# Side-chain substitutions in a minibinder for uS19c

The target is small ribosomal subunit protein uS19c.

Target sequence: MTRSLKKNPFVANHLLRKIEKLNKKAEKEIIVTWSRASTIIPTMIGHTIAIHNGREHLPIYITDRMVGHKLGEFAPTLNFRGHAKNDNKSRR

Starting minibinder: SEPERVLREMVRVAERAGASRLLREILRMRLRAYRRAGSKKIQIGEIIIEQLSILIEMEESESLKRRLRRLLRRFERALERYRRRQ

Here is the predicted structure of the unmutated complex.
Amino acid sequence: MTRSLKKNPFVANHLLRKIEKLNKKAEKEIIVTWSRASTIIPTMIGHTIAIHNGREHLPIYITDRMVGHKLGEFAPTLNFRGHAKNDNKSRR
Amino acid sequence: SEPERVLREMVRVAERAGASRLLREILRMRLRAYRRAGSKKIQIGEIIIEQLSILIEMEESESLKRRLRRLLRRFERALERYRRRQ
């Protein structure tokens, strides 16, 4: 179920730089970001990225099966129509 | 007990027992996010359960891991009770 790469995935420059810095140092720090539109790339695997959901940053540990998805898919927004009684959608 | 109370206890146990700095920070951030989730508490709680089951196993202390596994099961049960009342 691997959705592999888009030819040119978007990744916010600040997020790219933070990942590269931490990988060089072999350190694991929580990376805080507002960039829900960034695509998860392989160099992110094993990091924890805290993704803004409209109110707080939700920390998500990145696994290999998440590659190719957008960060926002793993941090449900607080401003969607949550008063609906149906429980028919979840985002992965 | 309420899911938030169990999550607070996980934070306290991780801090007192000397869990990794990363796990302690993750737990504090998840508690904050859960408290502010409003109508999304169930969805946020499900993410917490899935992610913590991975992160707990990365700790070195077996006694800490056992305590946190027990608390995660309590959180899961509390979240289900909360879900049924909705």
């Amino acid at each position: 179920m691997t959705r592999s790469l888009k030819k040119n995935p978007f990744v916010a420059n600040h997020l790219l730089r933070k990942i590269e810095k931490l990988n060089k140092k072999a350190e694991k720090e929580i990376i805080v970001t507002w960039s829900r539109a960034s695509t998860i790339i392989p160099t992110m695997i094993g990091h924890t990225i805290a993704i803004h959901n409209g109110r707080e940053h939700l920390p998500i540990y990145i696994t290999d099966r998440m590659v190719g998805h957008k960060l926002g898919e793993f941090a449900p927004t607080l401003n969607f129509r949550g008063h609906a009684k149906n429980d028919n959608k979840s985002r992965r | 007990s309420e899911p938030e109370r169990v999550l607070r206890e996980m934070v306290r146990v991780a801090e007192r027992a000397g869990a990794s700095r990363l796990l302690r920070e993750i737990l504090r951030m998840r508690l904050r996010a859960y408290r502010r989730a409003g109508s999304k508490k169930i969805q946020i709680g499900e993410i917490i359960i899935e992610q913590l089951s991975i992160l707990i196993e990365m700790e070195e202390s077996e006694s800490l891991k056992r305590r946190l596994r027990r608390l995660l099961r309590r959180f899961e049960r509390a979240l289900e009770r909360y879900r049924r009342r909705q």

Every structure and binding effect described here is a prediction, and none has been measured.

## The helix faces near target L58, I30 and P76

The first variant is A33D+I44Q. Binder A33, in helix 2, only grazes target E56 and L58, while I44, in helix 3, rests against that same leucine. The result is a large predicted loss. No reliable complex emerges, possibly because both new side chains bring polar groups up to a hydrophobic patch.

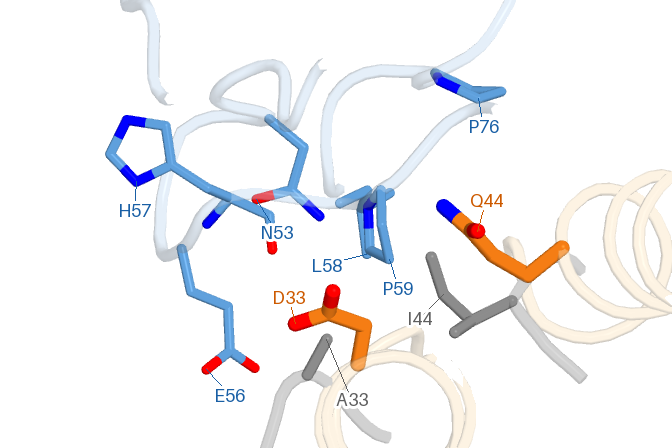
A33D+I44Q near target E56 and L58, with old side chains in gray, new ones in orange and target residues in blue. Here and below, any dashes link polar atoms that lie close in one sampled model; only those that persist from model to model count as bonds in the text.

L22I+Q43F changes a leucine lying against target I30 and a glutamine at the edge of target P76. It comes out far behind in the prediction. Its placement on the target is uncertain, so contacts cannot show which substitution is responsible.

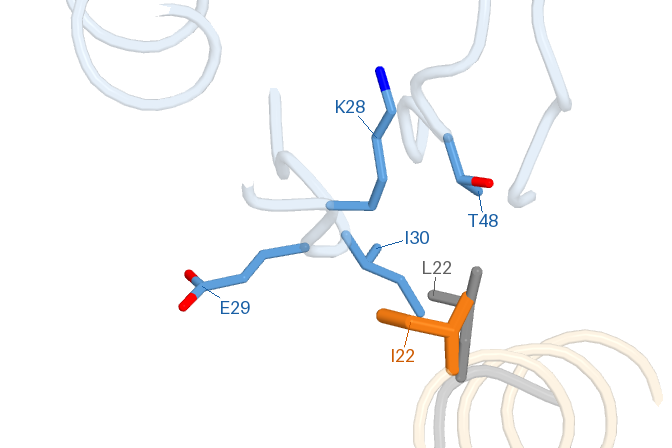
L22I beside target E29, I30 and T48.

E25G+Q43V replaces that glutamine again, along with a glutamate that leans on target I30. This variant is expected to be a much weaker binder. V43 settles against target P76 and binder M29 picks up target H57, but G25 has almost no contact with I30. Glycine's flexibility may also destabilize helix 2.

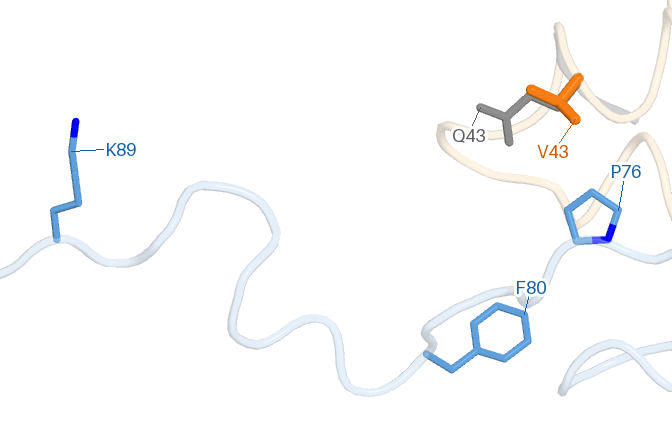
Q43V with target P76, F80 and K89.

E25V+S39N alters the same contact with target I30, plus a loop serine that has no lasting partner on the target. It brings a predicted gain and becomes the parent sequence, the design that subsequent variants build on and are compared with.

V25 still meets I30, but the binder shifts. Its R30 gains a hydrogen bond to the backbone of target F74 while losing its packing against P59, A33 reaches target L58, and L22 replaces I26 at target T48. Valine plausibly suits a hydrophobic neighbor, though its effect cannot be separated from that of S39N.

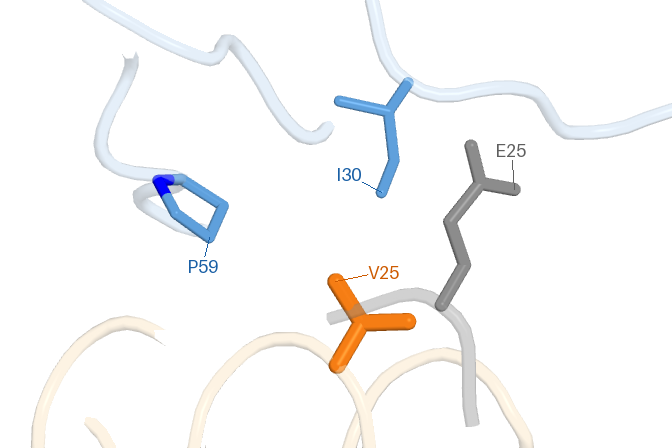
E25V next to target I30 and P59.

In M29K+I54L, the outgoing methionine contacts target P59, and the isoleucine contacts target Y61 and T63. The prediction puts the pair far behind the parent sequence, with no dependable binding pose. A charge against proline's nonpolar ring could be costly, as could a different side-chain shape beside Y61.

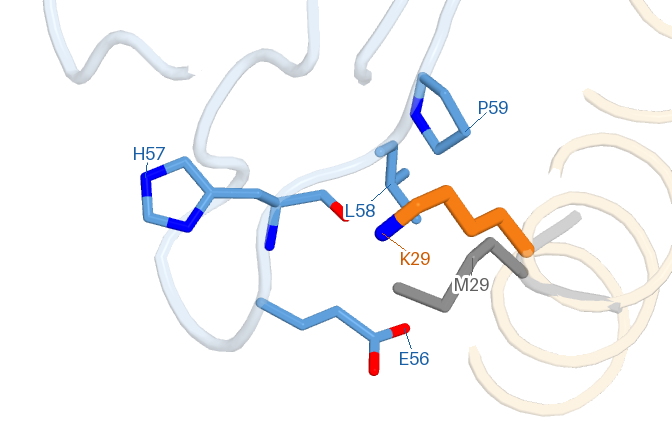
M29K overlaid on the parent's pose, near target H57, L58 and P59.

V25E+S61N returns glutamate to the spot where valine touches target I30 and changes another loop serine without a persistent target contact. It comes out ahead in the prediction, so the parent sequence now differs from the start by S39N+S61N.

E25 keeps the I30 contact, and much of the earlier shift reverses. Binder I26 meets target I30 and T48, and R30 lies against target P59 again, giving up its bond to F74. Both directions of the swap at position 25 accompany predicted gains, so the loop asparagines may help indirectly, but the contacts do not explain how.

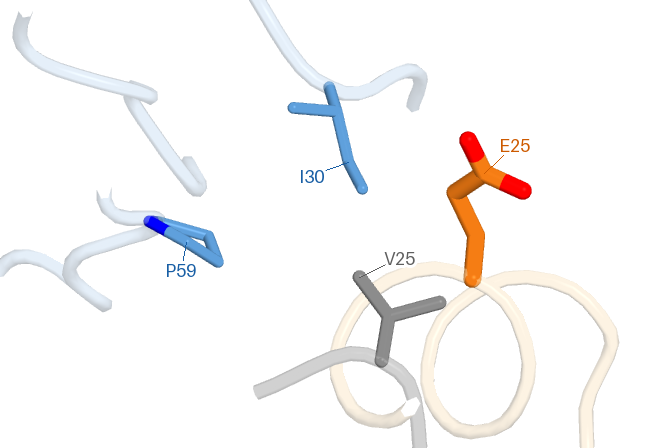
V25E next to target I30 and P59.

## Helix 3 at target Y61 and R65

E50I+Q51Y changes adjacent polar residues. Binder E50 forms a salt bridge with target R65, while Q51 sits against target I60 and Y61 and hydrogen-bonds to the Y61 backbone. A large predicted loss follows, and the complex is poorly defined. Isoleucine cannot form the salt bridge, and tyrosine is probably the wrong shape to reproduce glutamine's hydrogen bond.

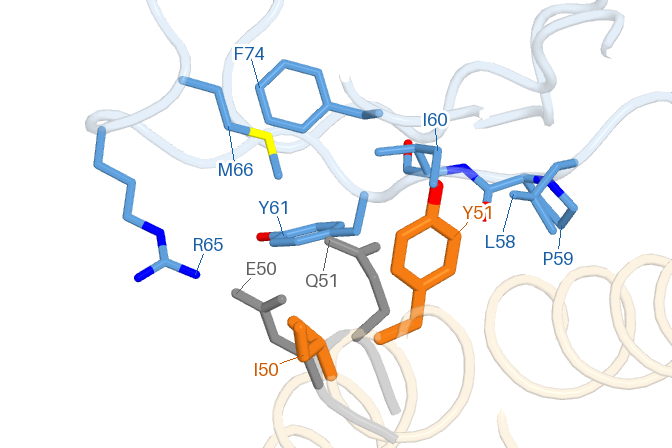
E50I+Q51Y overlaid on the parent's pose, with target I60, Y61 and R65.

A33R+Q51F replaces the same glutamine at target I60 and Y61, together with the alanine that skims target E56 and L58. Much weaker binding is expected, and no convincing pose is found. Phenylalanine has no side-chain group to make the backbone hydrogen bond, and arginine may crowd the space around position 33.

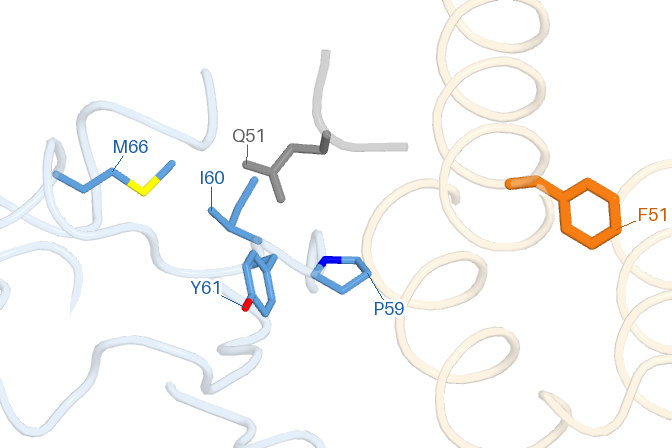
Q51F superimposed on the parent's pose, beside target I60, Y61 and M66.

## Helix 2 near target E56 and L78

A33R+R36Q concentrates on target E56, which binder A33 brushes and R36 holds through packing and a salt bridge. It falls far behind in the prediction, leaving the binder's position unresolved. Glutamine gives up the charge pairing, and an arginine one helical turn earlier apparently cannot stand in for it.

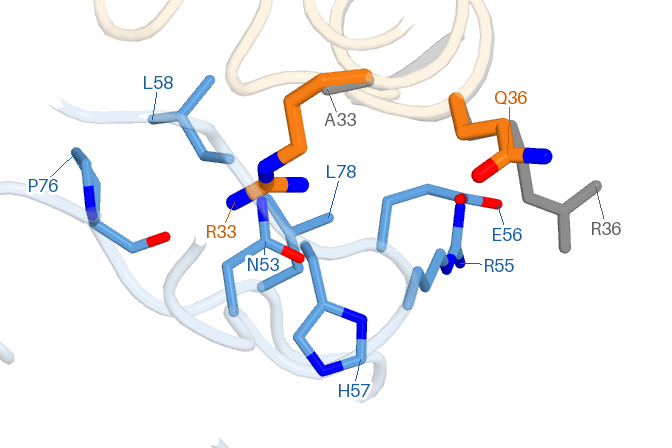
A33R+R36Q overlaid on the parent's pose, near target R55, E56 and L58.

R32E+A37F changes another arginine salt-bridged to target E56, plus an alanine just within reach of target L78. The predicted loss is large, and there is no trustworthy complex to inspect. E32 would probably repel E56, and the phenylalanine may be too bulky for its site.

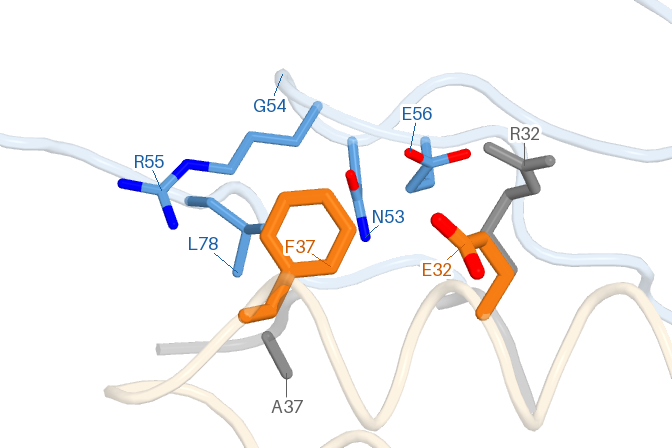
R32E+A37F superimposed on the parent's pose, with target R55, E56 and L78.

E25K+A37R puts positive charges in place of the glutamate at target I30 and the alanine near target L78. This variant is expected to bind far more weakly. Without a well-defined pose the cause stays open, and either the charge reversal or the long side chain at 37 could contribute.

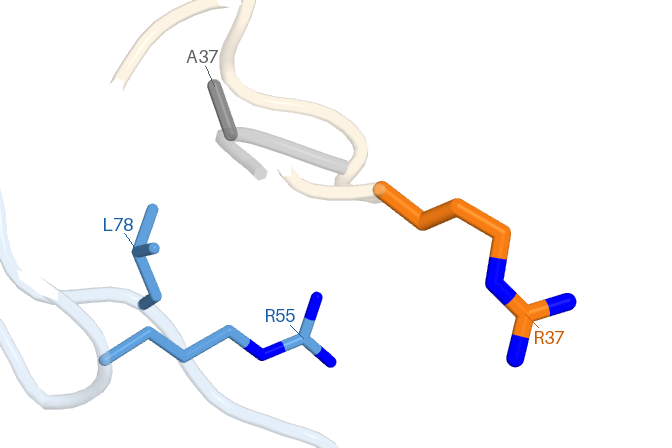
A37R overlaid on the parent's pose, beside target R55 and L78.

## Along the target's H57–Y61 strand and nearby loops

E50Q+I54T alters the binder's salt bridge to target R65 and its hydrophobic contact with target Y61. It trails the parent sequence by a wide margin in the prediction. Q50 only brushes target T63 and M66, while T54 meets Y61 and T63, and binder A33 gains target L58. The missing charge pair may be the cost, though threonine also offers the tyrosine less nonpolar surface.

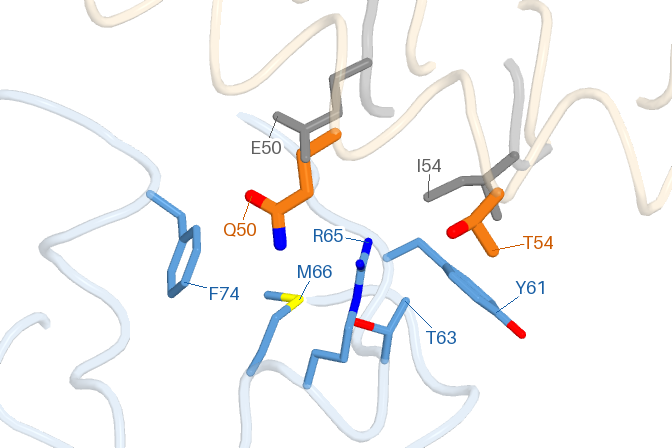
E50Q+I54T with target Y61, T63, R65 and M66.

A37L+I44V changes residues that make only glancing contacts in this parent, A37 with target L78 and I44 with target N53, L58 and L78. The outcome is a large predicted loss. L37 hardly engages target N53 and L78, yet V44 reaches target P76, and binder A33 and I47 gain target E56 and F74, respectively. These added contacts do not explain the result.

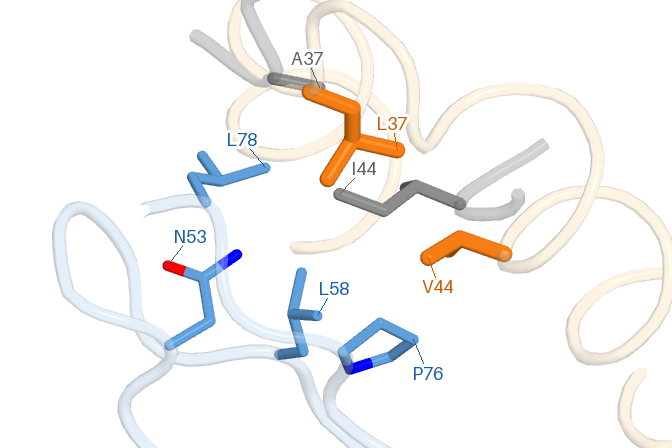
A37L+I44V among target N53, L58, P76 and L78.

R30W replaces a helix 2 arginine that lies against target P59 and hydrogen-bonds to its backbone. It comes out far ahead in the prediction and joins the parent sequence. W30 keeps both interactions with P59 and extends across target L58 and I60. As the only substitution, it earns the credit. A broad, uncharged ring probably suits this hydrophobic strand better than arginine, whose charge is costly to shield from water.

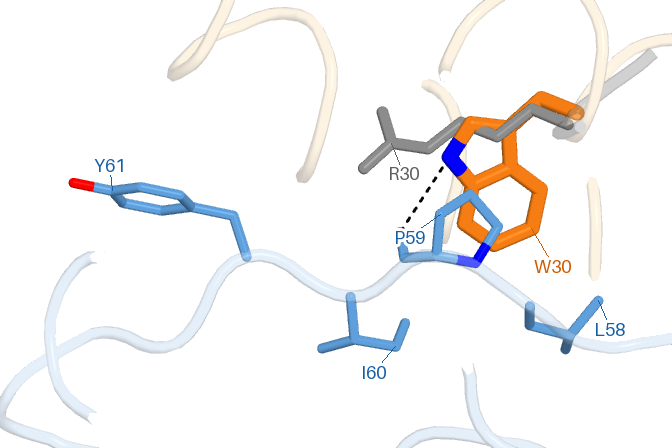
R30W against target L58, P59, I60 and Y61.

In L22I+Q51L, the original leucine touches target E29 and I30, and the glutamine contacts target I60 and Y61, including the Y61 backbone. The variant is expected to be a weaker binder. I22 keeps its neighbors and adds target K28, whereas L51 retains only I60, and binder R36 stops packing against target R55. Losing the Y61 hydrogen bond is a likely cause, consistent with the other replacements of Q51, though none is tested alone.

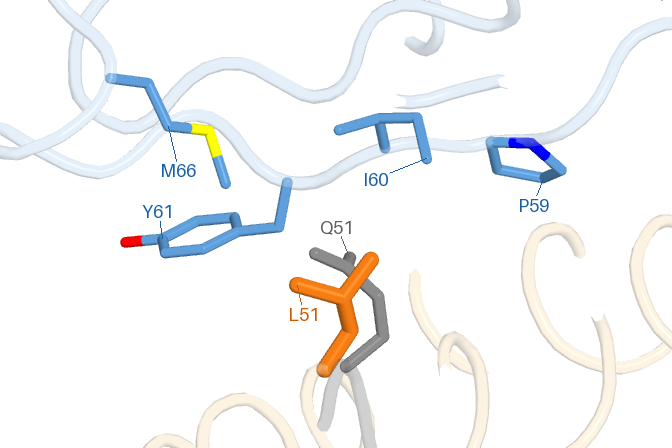
Q51L beside target I60, Y61 and M66.

R36I+A37E changes the alanine near target L78 and an arginine that pairs with target E56 while resting against the like-charged R55. A large loss is predicted. I36 makes only faint contact with target R55 and L78, E37 hydrogen-bonds to the backbone of target N79, and binder I26 loses target I30. The new bond and any relief from repulsion seem insufficient to replace the salt bridge, although E37 may carry its own cost.

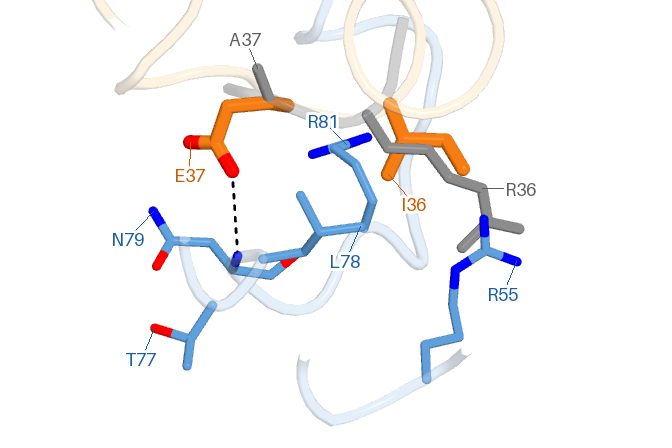
R36I+A37E near target R55, L78 and N79, with the parent binder overlaid on the variant's pose.

W30M exchanges the tryptophan spanning target L58, P59 and I60 for a flexible hydrophobic side chain. The prediction is essentially level, and the parent sequence keeps W30. M30 contacts only P59, without the hydrogen bond. Elsewhere, binder M29 gains target A50 and I44 gains target L58, while Q51 loses its packing against target Y61. This suggests that hydrophobic character at position 30 matters more than the ring or its hydrogen bond.

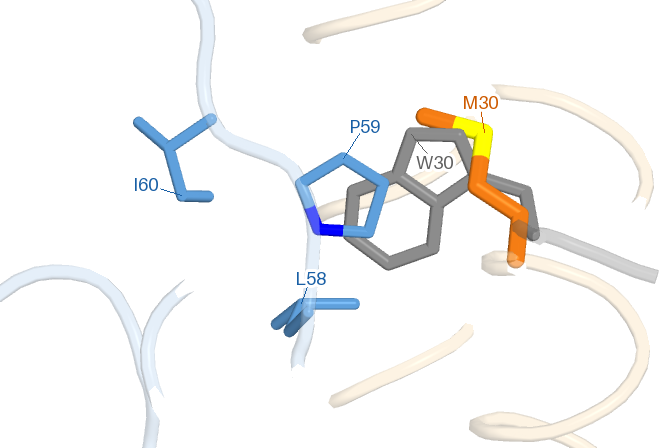
W30M against target L58, P59 and I60.

E25D+I44V shortens the glutamate resting on target I30 and the isoleucine that skims target N53 and L58. Predicted binding is about unchanged, and neither substitution is kept. D25 now only grazes I30, and V44 does the same at L58, so close contact seems dispensable at both positions. This also points to A37L as the likelier problem in A37L+I44V, although that variant has a different parent.

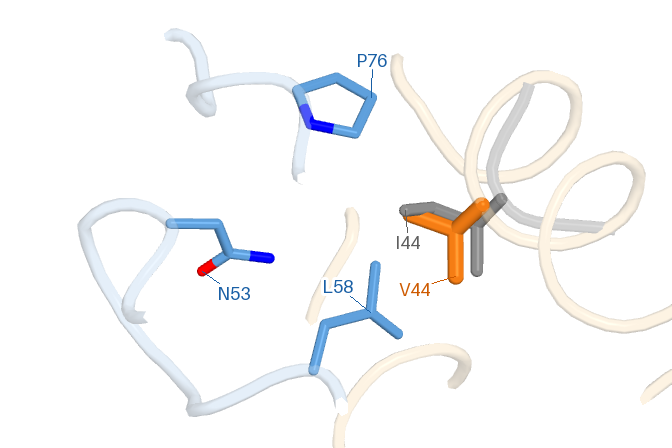
I44V with target N53, L58 and P76.

## The whole interface

The best design overall carries R30W+S39N+S61N. It is expected to be a much stronger binder than the start, and its interface is predicted with confidence.

Final sequence: SEPERVLREMVRVAERAGASRLLREILRMWLRAYRRAGNKKIQIGEIIIEQLSILIEMEENESLKRRLRRLLRRFERALERYRRRQ

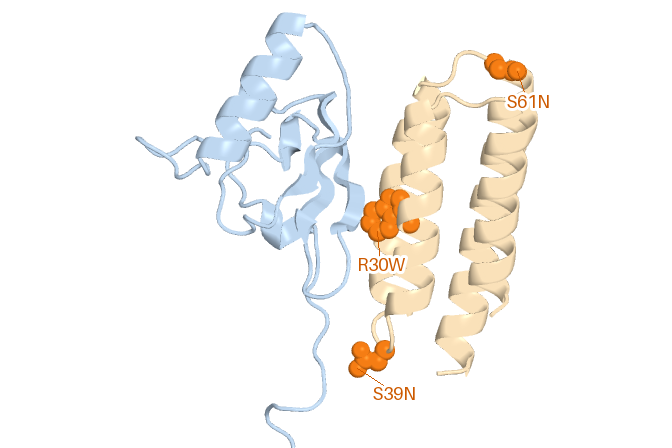
The final complex, with the target in pale blue, the binder in pale orange and the side chains of R30W+S39N+S61N as orange spheres.

The predictions favor hydrophobic cover for the target's L58–Y61 stretch. The clearest evidence is at binder position 30, where tryptophan far outperforms arginine and methionine does about as well as tryptophan. Around it, binder L22, I26 and M29 cover target I30, with the latter two also reaching P59. Binder I54, L55 and M58 gather around target Y61, and I47 meets target P76.

They also favor specific polar partners, although this evidence comes from paired substitutions: glutamine at binder position 51 for the target's Y61 backbone, and arginines at 32 and 36 for target E56. Glutamate at 50 looks worth keeping, even though its salt bridge to target R65 is not among the final contacts.

Binder position 25 appears more forgiving, accepting glutamate, valine or aspartate, and 44 accepts isoleucine or valine. Alanine is the safest choice at 33 and 37, since every variant that enlarges either comes out far behind in the prediction. With the same caution about pairs, the predictions argue against glycine or lysine at 25, lysine at 29, glutamine at 44, and hydrophobic or aromatic replacements for Q51.